Mutating an antibody Fv against a GGDEF domain-containing protein

The starting design is an antibody Fv whose heavy and light chain loops rest on a largely helical face of a GGDEF domain-containing protein from Chromobacteriaceae. All structures and binding effects here are model predictions, and experiments might show something different. Residues are numbered sequentially along each chain, not by an antibody scheme.

Target sequence: MRSSDSRRQRESQLFHLANHDRLTGLANRNLFYDRLQHAITRLDRSGKRLGLLFLDLDRFKPVNDTYGHVVGDRVLQLIAARIRDVIRNEDTVARIGGDEFVILMEDIESNREADKVAARLKQAIQMPYQVDQHRVLVGVSIGIAYYPEDGLLIDELLAVADRKMYGNKQSPSRHSEIVD

Starting design: VH: QVQLVQSGAEVKKPGASVKVSCKASGYTFTGYLISWVRQAPGQGIEWMGWIDPANGVANYAQKVQGRVTMTTDRSTSTAYMDLRSLRSDDTAVYYCARVPINYYNPTDPDYYRQVWGQGTTVTVSS VL: DVVMTQSPLSLPVTLGQPASISCRSSQSLLAVFGNILLNWFQQRPGQSPRRLIYKASTRESGVPDRFSGSGSGTDFTLKISRVEAEDVGFYYCMQDLLSPVTFGGGTKVEIK

A model of the two together, with the target as the first chain:
Amino acid sequence: MRSSDSRRQRESQLFHLANHDRLTGLANRNLFYDRLQHAITRLDRSGKRLGLLFLDLDRFKPVNDTYGHVVGDRVLQLIAARIRDVIRNEDTVARIGGDEFVILMEDIESNREADKVAARLKQAIQMPYQVDQHRVLVGVSIGIAYYPEDGLLIDELLAVADRKMYGNKQSPSRHSEIVD
Amino acid sequence: QVQLVQSGAEVKKPGASVKVSCKASGYTFTGYLISWVRQAPGQGIEWMGWIDPANGVANYAQKVQGRVTMTTDRSTSTAYMDLRSLRSDDTAVYYCARVPINYYNPTDPDYYRQVWGQGTTVTVSS
Amino acid sequence: DVVMTQSPLSLPVTLGQPASISCRSSQSLLAVFGNILLNWFQQRPGQSPRRLIYKASTRESGVPDRFSGSGSGTDFTLKISRVEAEDVGFYYCMQDLLSPVTFGGGTKVEIK
């Protein structure tokens, strides 16, 4: 019964497991970096741009501490769904840590396009979540790096976005809240 | 064969300018950054900046910001570094180098290989 | 700026014996996705610099396997397992995680 179709399905499943976050179904860190490398390599770089968005959920640990990890995990799944609703099909979103997400916007015409998406992401992510009888609020800090203005190397671009995210996280902002 | 060939030695007076050329061959010029560094006599290596030939965007080290302009000519596959308002402490060997833009192409080991020019000695003396 | 500090500044070596050069960065060179952006260069007398190691431990194509790099965070080491006469010259560490790109002050390797 082991056919070439069964082998291909098993190989496809293993690829998916190796490259995706099990909780949210988003790309994992490895797939994201692969997508970013291909995006930069594909650019003719004449007039084309990339946007990198780093997202960190503000103080998400209290949600888990108060409601347990089942509720917290459901909130993360809902966050992932809202992110996918805001971004384009050609954009890549990955979950790279417990409360960290990263977005690659390819082939954008201007840096303003990335700014608009970041604003929409912040607005969408910070809307209340209803999980069972709980209404949960989650804050988010977002940092943006722009190719080519913020660097010409992939790892520098990622470092700039991360640093901007931490700078925004330290500003007065709405924090994650527990609301019944 | 990938090669970077730089222009010849220059002797300049303080206050003058120097323009060093770096002619590339053996690869797609717009596919890599060109980095510029310098090394004063008996000293270590100091990064001056880099330029992307595909779009002309340059990043400069703060120490030389305002005095340096990096440009490229895609038709001749040549990079240029123009350093103005020369001072005696600009005396150095200037190098260009080819630098890859990413670290995620494991199927082509030559993609990550750095290649350096032979160096251009610039002497600034009164 | 990321400060790169090398030691020793001068390293007299005996042919066939191991040698070790240290480099310390003023901040972590670990990139967001796990690359460690530390490089080692060799400059033989009268020659241009040549990269030996990138990403802390990956040898450049064509570099002999007697050269190895290790370390993470802020502390890094270049090792030569058996020094040969052609290894004489200056060695530099360099970080390219954050602009400006910065080099260590160098280590002169010479035969005793």

Heavy Leu33 and Trp50 cover the target's loop residues Leu152 and Leu153. Heavy CDR-H3 lies along target Tyr33, Gln37 and Ile40, and its Ile101 makes a backbone-to-backbone hydrogen bond with target Ile154. Light Val32 and Phe33 sit against a hydrophobic patch around target Leu158, while light Ser99 hydrogen bonds to target Glu156. Each mutant is made from, and compared with, the best design so far, called the working design.

Problem: Say whether heavy p.Ala54Ile + light p.Val32Ile raises predicted binding.

Solution: It doesn't; it lowers it. Heavy Ala54 only grazes the target near Asp44, whereas light Val32 fits against target Phe54, Leu158 and Asp162. The mutant cannot be placed reliably. Either larger side chain may crowd its site, but the two effects cannot be separated.

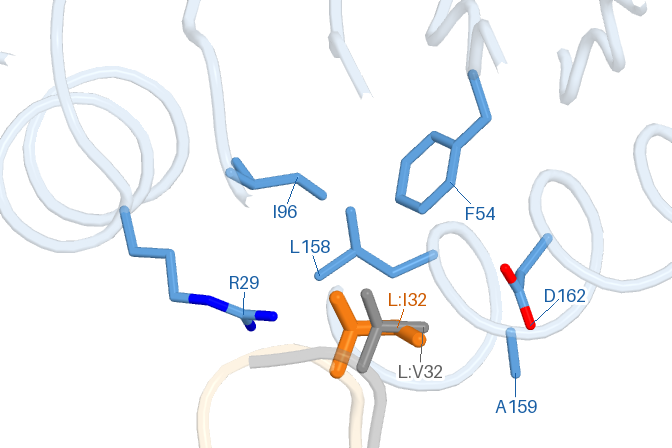
Light p.Val32Ile is shown near target Phe54, Leu158 and Asp162, with the old side chain gray, the new one orange and target residues blue. Only one of the repeated predictions is pictured each time, with dashes for its possible hydrogen bonds; a bond that most other predictions lack is treated as absent in the text.

Problem: Is the light p.Leu98Tyr mutant predicted to bind the target more strongly?

Solution: No, it appears comparable. Leu98 in CDR-L3 hardly reaches the target, while tyrosine rests against target Ala159 and Arg163. There seems to be room for a ring, but the added contact brings no clear benefit, and the mutation is not kept.

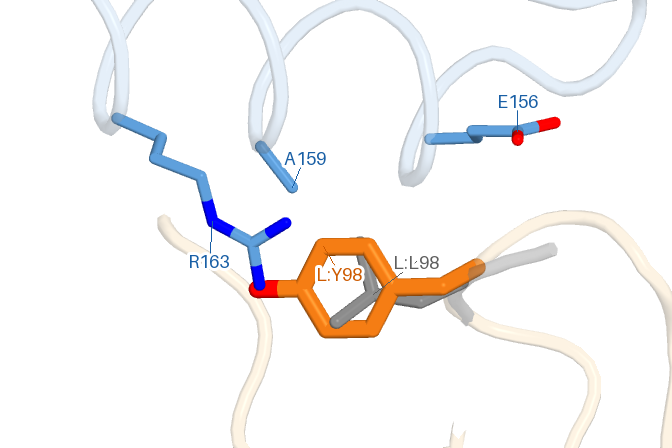
Light p.Leu98Tyr is shown with target Glu156, Ala159 and Arg163.

Problem: Does heavy p.Asn105Gly reduce the binder's predicted affinity?

Solution: No, affinity seems steady. Asn105 in CDR-H3 makes a backbone hydrogen bond to target Gln37, which glycine merely brushes. That bond apparently contributes little, and the working design stays as it is.

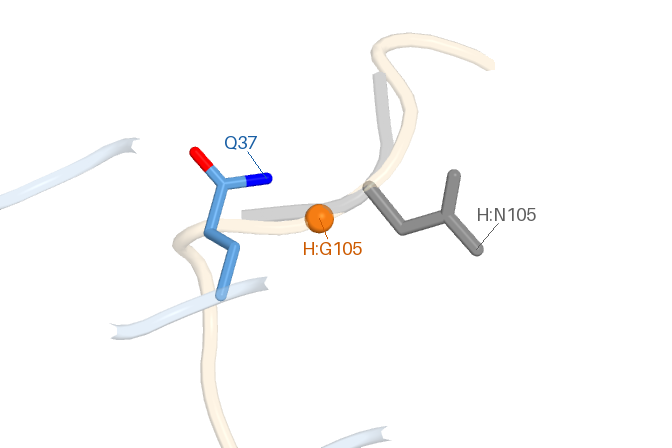
Heavy p.Asn105Gly is shown with target Gln37.

Problem: Say whether heavy p.Tyr103Phe raises predicted binding.

Solution: It doesn't; binding is flat. Neither ring makes lasting contact from this CDR-H3 position, so the tyrosine hydroxyl seems dispensable. Heavy Ile101 loses its contacts with target Ile40 and Ile154 without evident cost. The mutation is not kept.

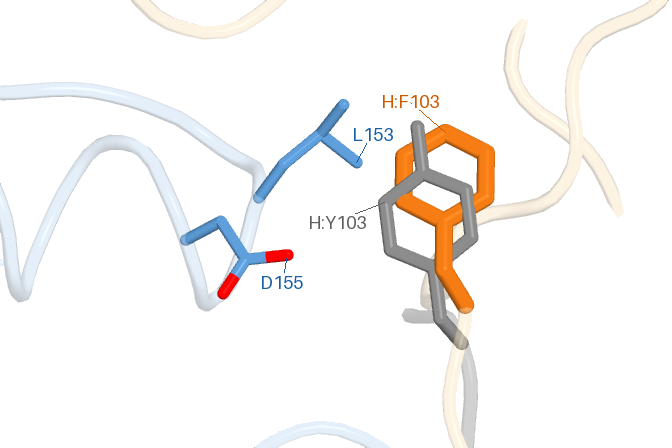
Heavy p.Tyr103Phe is shown with target Leu153 and Asp155.

Problem: Is the heavy p.Tyr103Ser mutant predicted to bind more strongly?

Solution: Yes, it appears to bind far more strongly. Where tyrosine has no stable partner, serine hydrogen bonds to target Tyr33 and Asp155. The binder shifts, adding contacts from heavy Asn59, Ile101 and Asn102 to target Leu152, Gln37 and Tyr33 respectively, although heavy Asp52 loses its bond to target Tyr147. A small polar side chain probably lets the loop settle where neither ring can. This mutant becomes the working design.

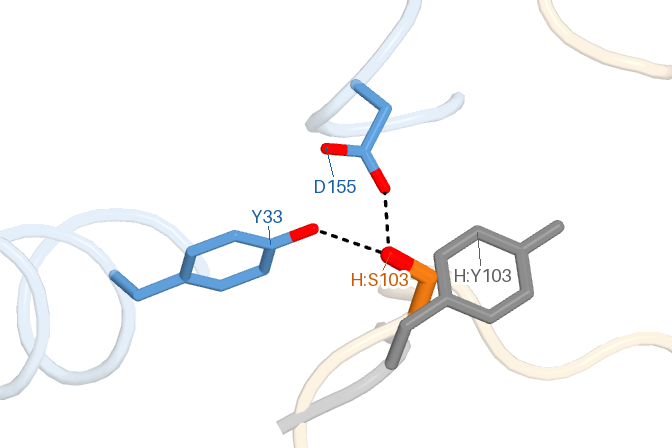
Heavy p.Tyr103Ser is shown with target Tyr33 and Asp155, with the old binder laid onto the new pose.

Problem: Does light p.Thr58Ile reduce the binder's predicted affinity?

Solution: Yes, affinity seems to decrease. Neither residue makes steady target contact from this CDR-L2 position, so direct contacts do not explain it. The effect may be indirect: heavy Asp52 regains its bond, but heavy Ile101 and Tyr111 let go of target Gln37, and light Phe33 loses a backbone hydrogen bond to target Arg29. Threonine stays.

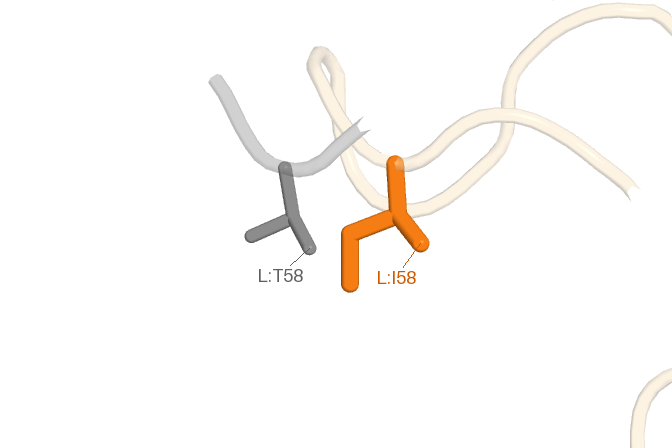
Light p.Thr58Ile is shown, with no target residue close enough to draw.

Problem: Say whether heavy p.Ser103Lys + light p.Phe33Trp raises predicted binding.

Solution: It doesn't; it lowers it sharply. Lysine replaces the serine that bonds to target Tyr33 and Asp155, and tryptophan enlarges a ring already nestled among target Arg29, Phe32, Tyr33, Ile96 and Leu158. No dependable binding position emerges. Either site could be too tight, so the pair is dropped without blaming one alone.

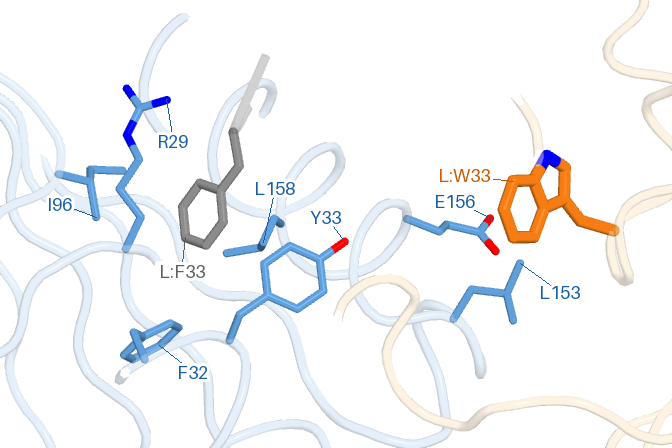
Light p.Phe33Trp is shown on the earlier design's pose, with target residues including Phe32, Tyr33, Ile96 and Leu158.

Problem: Is the heavy p.Leu33Phe mutant predicted to bind more strongly?

Solution: No, it appears to bind far more weakly. Leu33 in CDR-H1 lies against target Leu153, and with phenylalanine the complex has no well-defined arrangement. Both are hydrophobic, so the likely problem is the size and rigidity of the ring. Leucine stays.

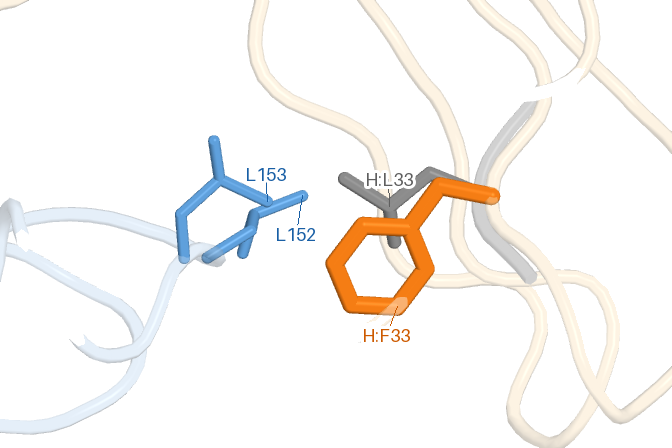
Heavy p.Leu33Phe is shown on the earlier design's pose, with target Leu152 and Leu153.

Problem: Does heavy p.Ala58Phe + light p.Leu97Met reduce the binder's predicted affinity?

Solution: Yes, affinity seems to decrease greatly. Heavy position 58 only skims target Leu152 with either residue. Light Leu97 presses on target Asp155 and Ala159, whereas methionine makes only glancing contact. Heavy Ile101 also leaves target Gln37, and light Phe33 loses its bond to target Arg29. Looser packing may contribute, but neither mutation is isolated, and neither is kept.

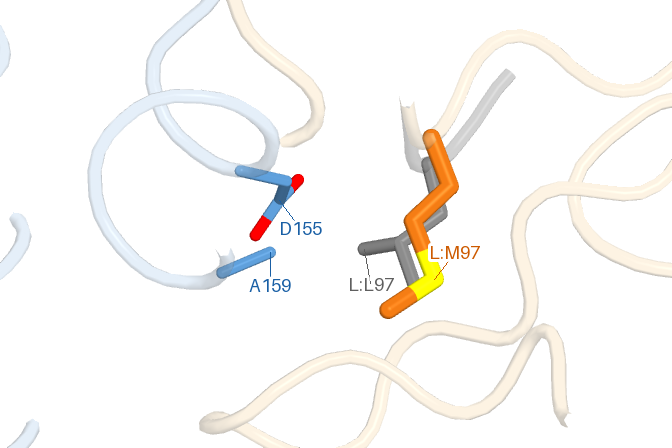
Light p.Leu97Met is shown with target Asp155 and Ala159.

Problem: Say whether heavy p.Asn59Trp + light p.Leu98Glu raises predicted binding.

Solution: It doesn't; it lowers it steeply, and the mutant's placement becomes uncertain. Heavy Asn59 already meets target Leu152, so tryptophan may not fit. Glutamate at light 98 could be repelled by target Glu156, although target Arg163 is also close. The cause is unresolved, and both mutations are dropped.

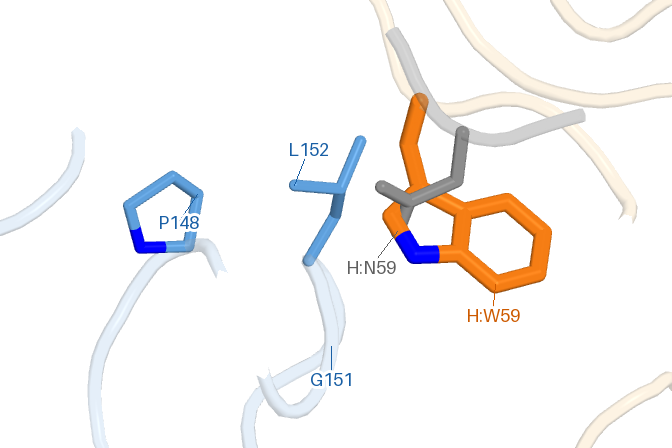
Heavy p.Asn59Trp is shown on the earlier design's pose, with target Pro148, Gly151 and Leu152.

Problem: Is the heavy p.Asn55Asp mutant predicted to bind more strongly?

Solution: No, it appears to bind much more weakly. Asn55 in CDR-H2 hydrogen bonds to target Tyr147, while the mutant finds no convincing fit. Aspartate is about the same size, so chemistry is the likely cause: it lacks a hydrogen bond donor and puts negative charge near target Asp44. Asparagine stays.

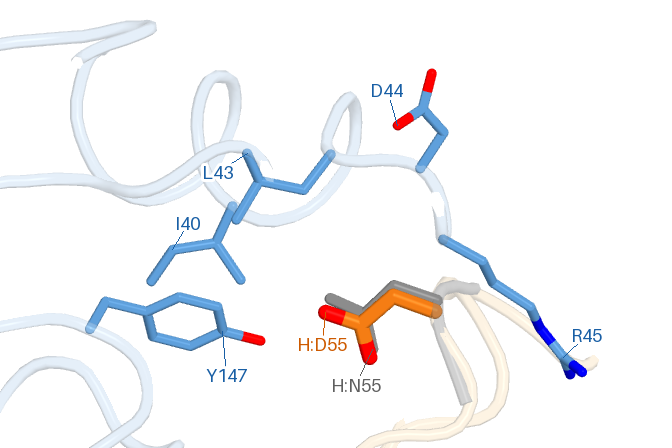
Heavy p.Asn55Asp is shown on the earlier design's pose, with target residues including Asp44, Arg45 and Tyr147.

Problem: Does heavy p.Ile101Leu reduce the binder's predicted affinity?

Solution: Yes, affinity seems to decrease. Leucine keeps the backbone bond to target Ile154 but loses isoleucine's packing against target Gln37, Ile40 and Leu153. Heavy Val99 picks up target Leu153, while heavy Ser103 loses its bond to target Tyr33. These side chains are isomers, which suggests that branching close to the backbone suits this site. Isoleucine stays.

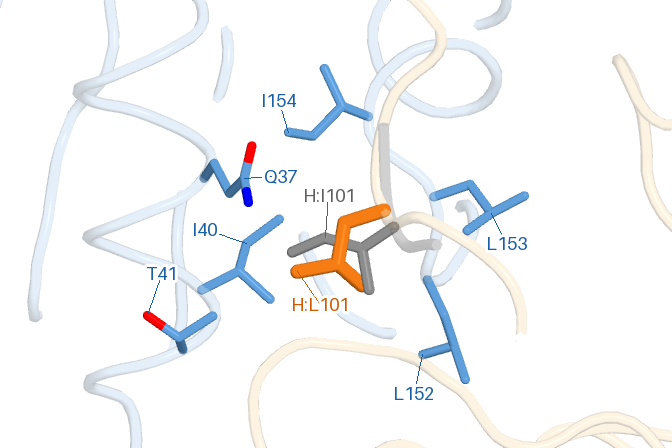
Heavy p.Ile101Leu is shown with target residues including Gln37, Ile40, Leu153 and Ile154.

Problem: Say whether heavy p.Asn102Gly raises predicted binding.

Solution: It does. Asn102 contacts target Tyr33, Gln37 and Ile154 and hydrogen bonds to Gln37, whereas glycine makes little contact. Heavy Ile101 now packs against target Ile154 and heavy Asp52 bonds to target Tyr147 again, although heavy Ser103 loses its bond to target Tyr33 and light Leu97 leaves target Ala159. The contacts alone do not explain the gain; glycine may relieve crowding or backbone strain. This mutant becomes the working design.

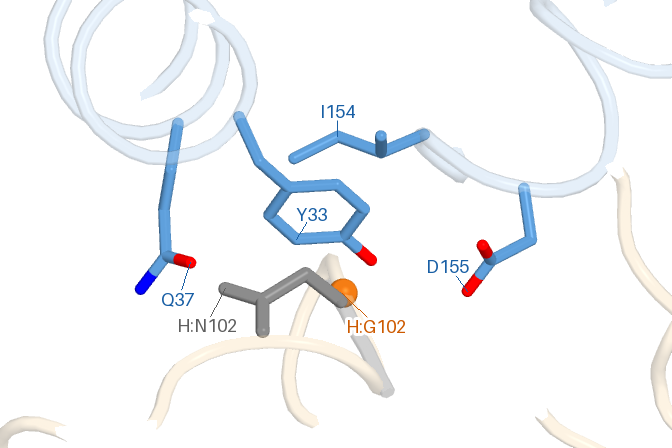
Heavy p.Asn102Gly is shown with target Tyr33, Gln37, Ile154 and Asp155.

Problem: Is the heavy p.Asp52Asn + p.Ala54Asn mutant predicted to bind more strongly?

Solution: Yes, it appears to bind more strongly. In CDR-H2, Asn52 keeps the hydrogen bond to target Tyr147 without the charge. Unlike the loosely touching alanine, Asn54 rests on target Thr41 and hydrogen bonds to its backbone. Heavy Ile101 also reaches Thr41 and heavy Val99 meets target Leu153, while heavy Val57 leaves target Leu152. Neutral amides seem to suit this region, though the credit belongs to the pair. Both are kept.

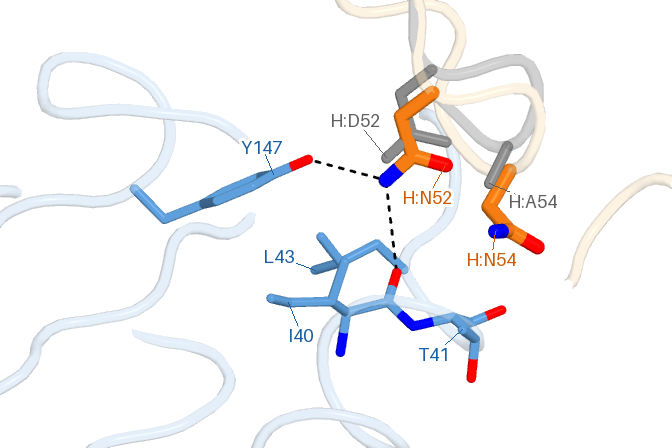
Heavy p.Asp52Asn + p.Ala54Asn is shown with target Ile40, Thr41, Leu43 and Tyr147.

The best design overall carries heavy p.Asp52Asn + p.Ala54Asn + p.Asn102Gly + p.Tyr103Ser, with the light chain unchanged. It has a confidently modelled interface and is predicted to bind far better than the starting design.

Final design: VH: QVQLVQSGAEVKKPGASVKVSCKASGYTFTGYLISWVRQAPGQGIEWMGWINPNNGVANYAQKVQGRVTMTTDRSTSTAYMDLRSLRSDDTAVYYCARVPIGSYNPTDPDYYRQVWGQGTTVTVSS VL: DVVMTQSPLSLPVTLGQPASISCRSSQSLLAVFGNILLNWFQQRPGQSPRRLIYKASTRESGVPDRFSGSGSGTDFTLKISRVEAEDVGFYYCMQDLLSPVTFGGGTKVEIK

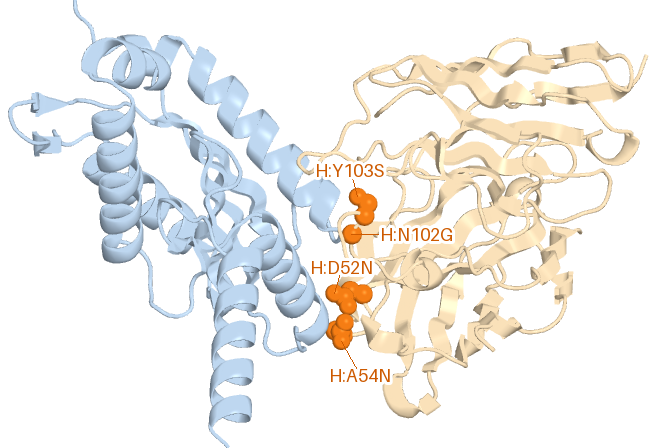
The whole final complex is shown with the target pale blue, the binder pale orange and the side chains that differ from the start as orange spheres.

For this target, the predictions favor closely fitted hydrophobic side chains: leucine at heavy 33, beside Trp50, over target Leu152 and Leu153, and isoleucine at heavy 101 against target Ile40 and Ile154. Light Val32 and Phe33 around target Leu158, and light Leu97 at target Asp155, also line the interface, though they are only changed in pairs with other mutations. In CDR-H3 the predictions favor small residues, with glycine at heavy 102 and serine at heavy 103 reaching target Tyr33 and Asp155. Near target Thr41 and Tyr147 they favor neutral hydrogen-bonding amides at heavy 52, 54 and 55.

The predictions argue against extra bulk at already packed sites, negative charge at heavy 55, and assuming that a similar side chain or a noncontacting position is a safe place for change. Heavy framework Arg74 remains close to target Arg45, a possible repulsion that is untested.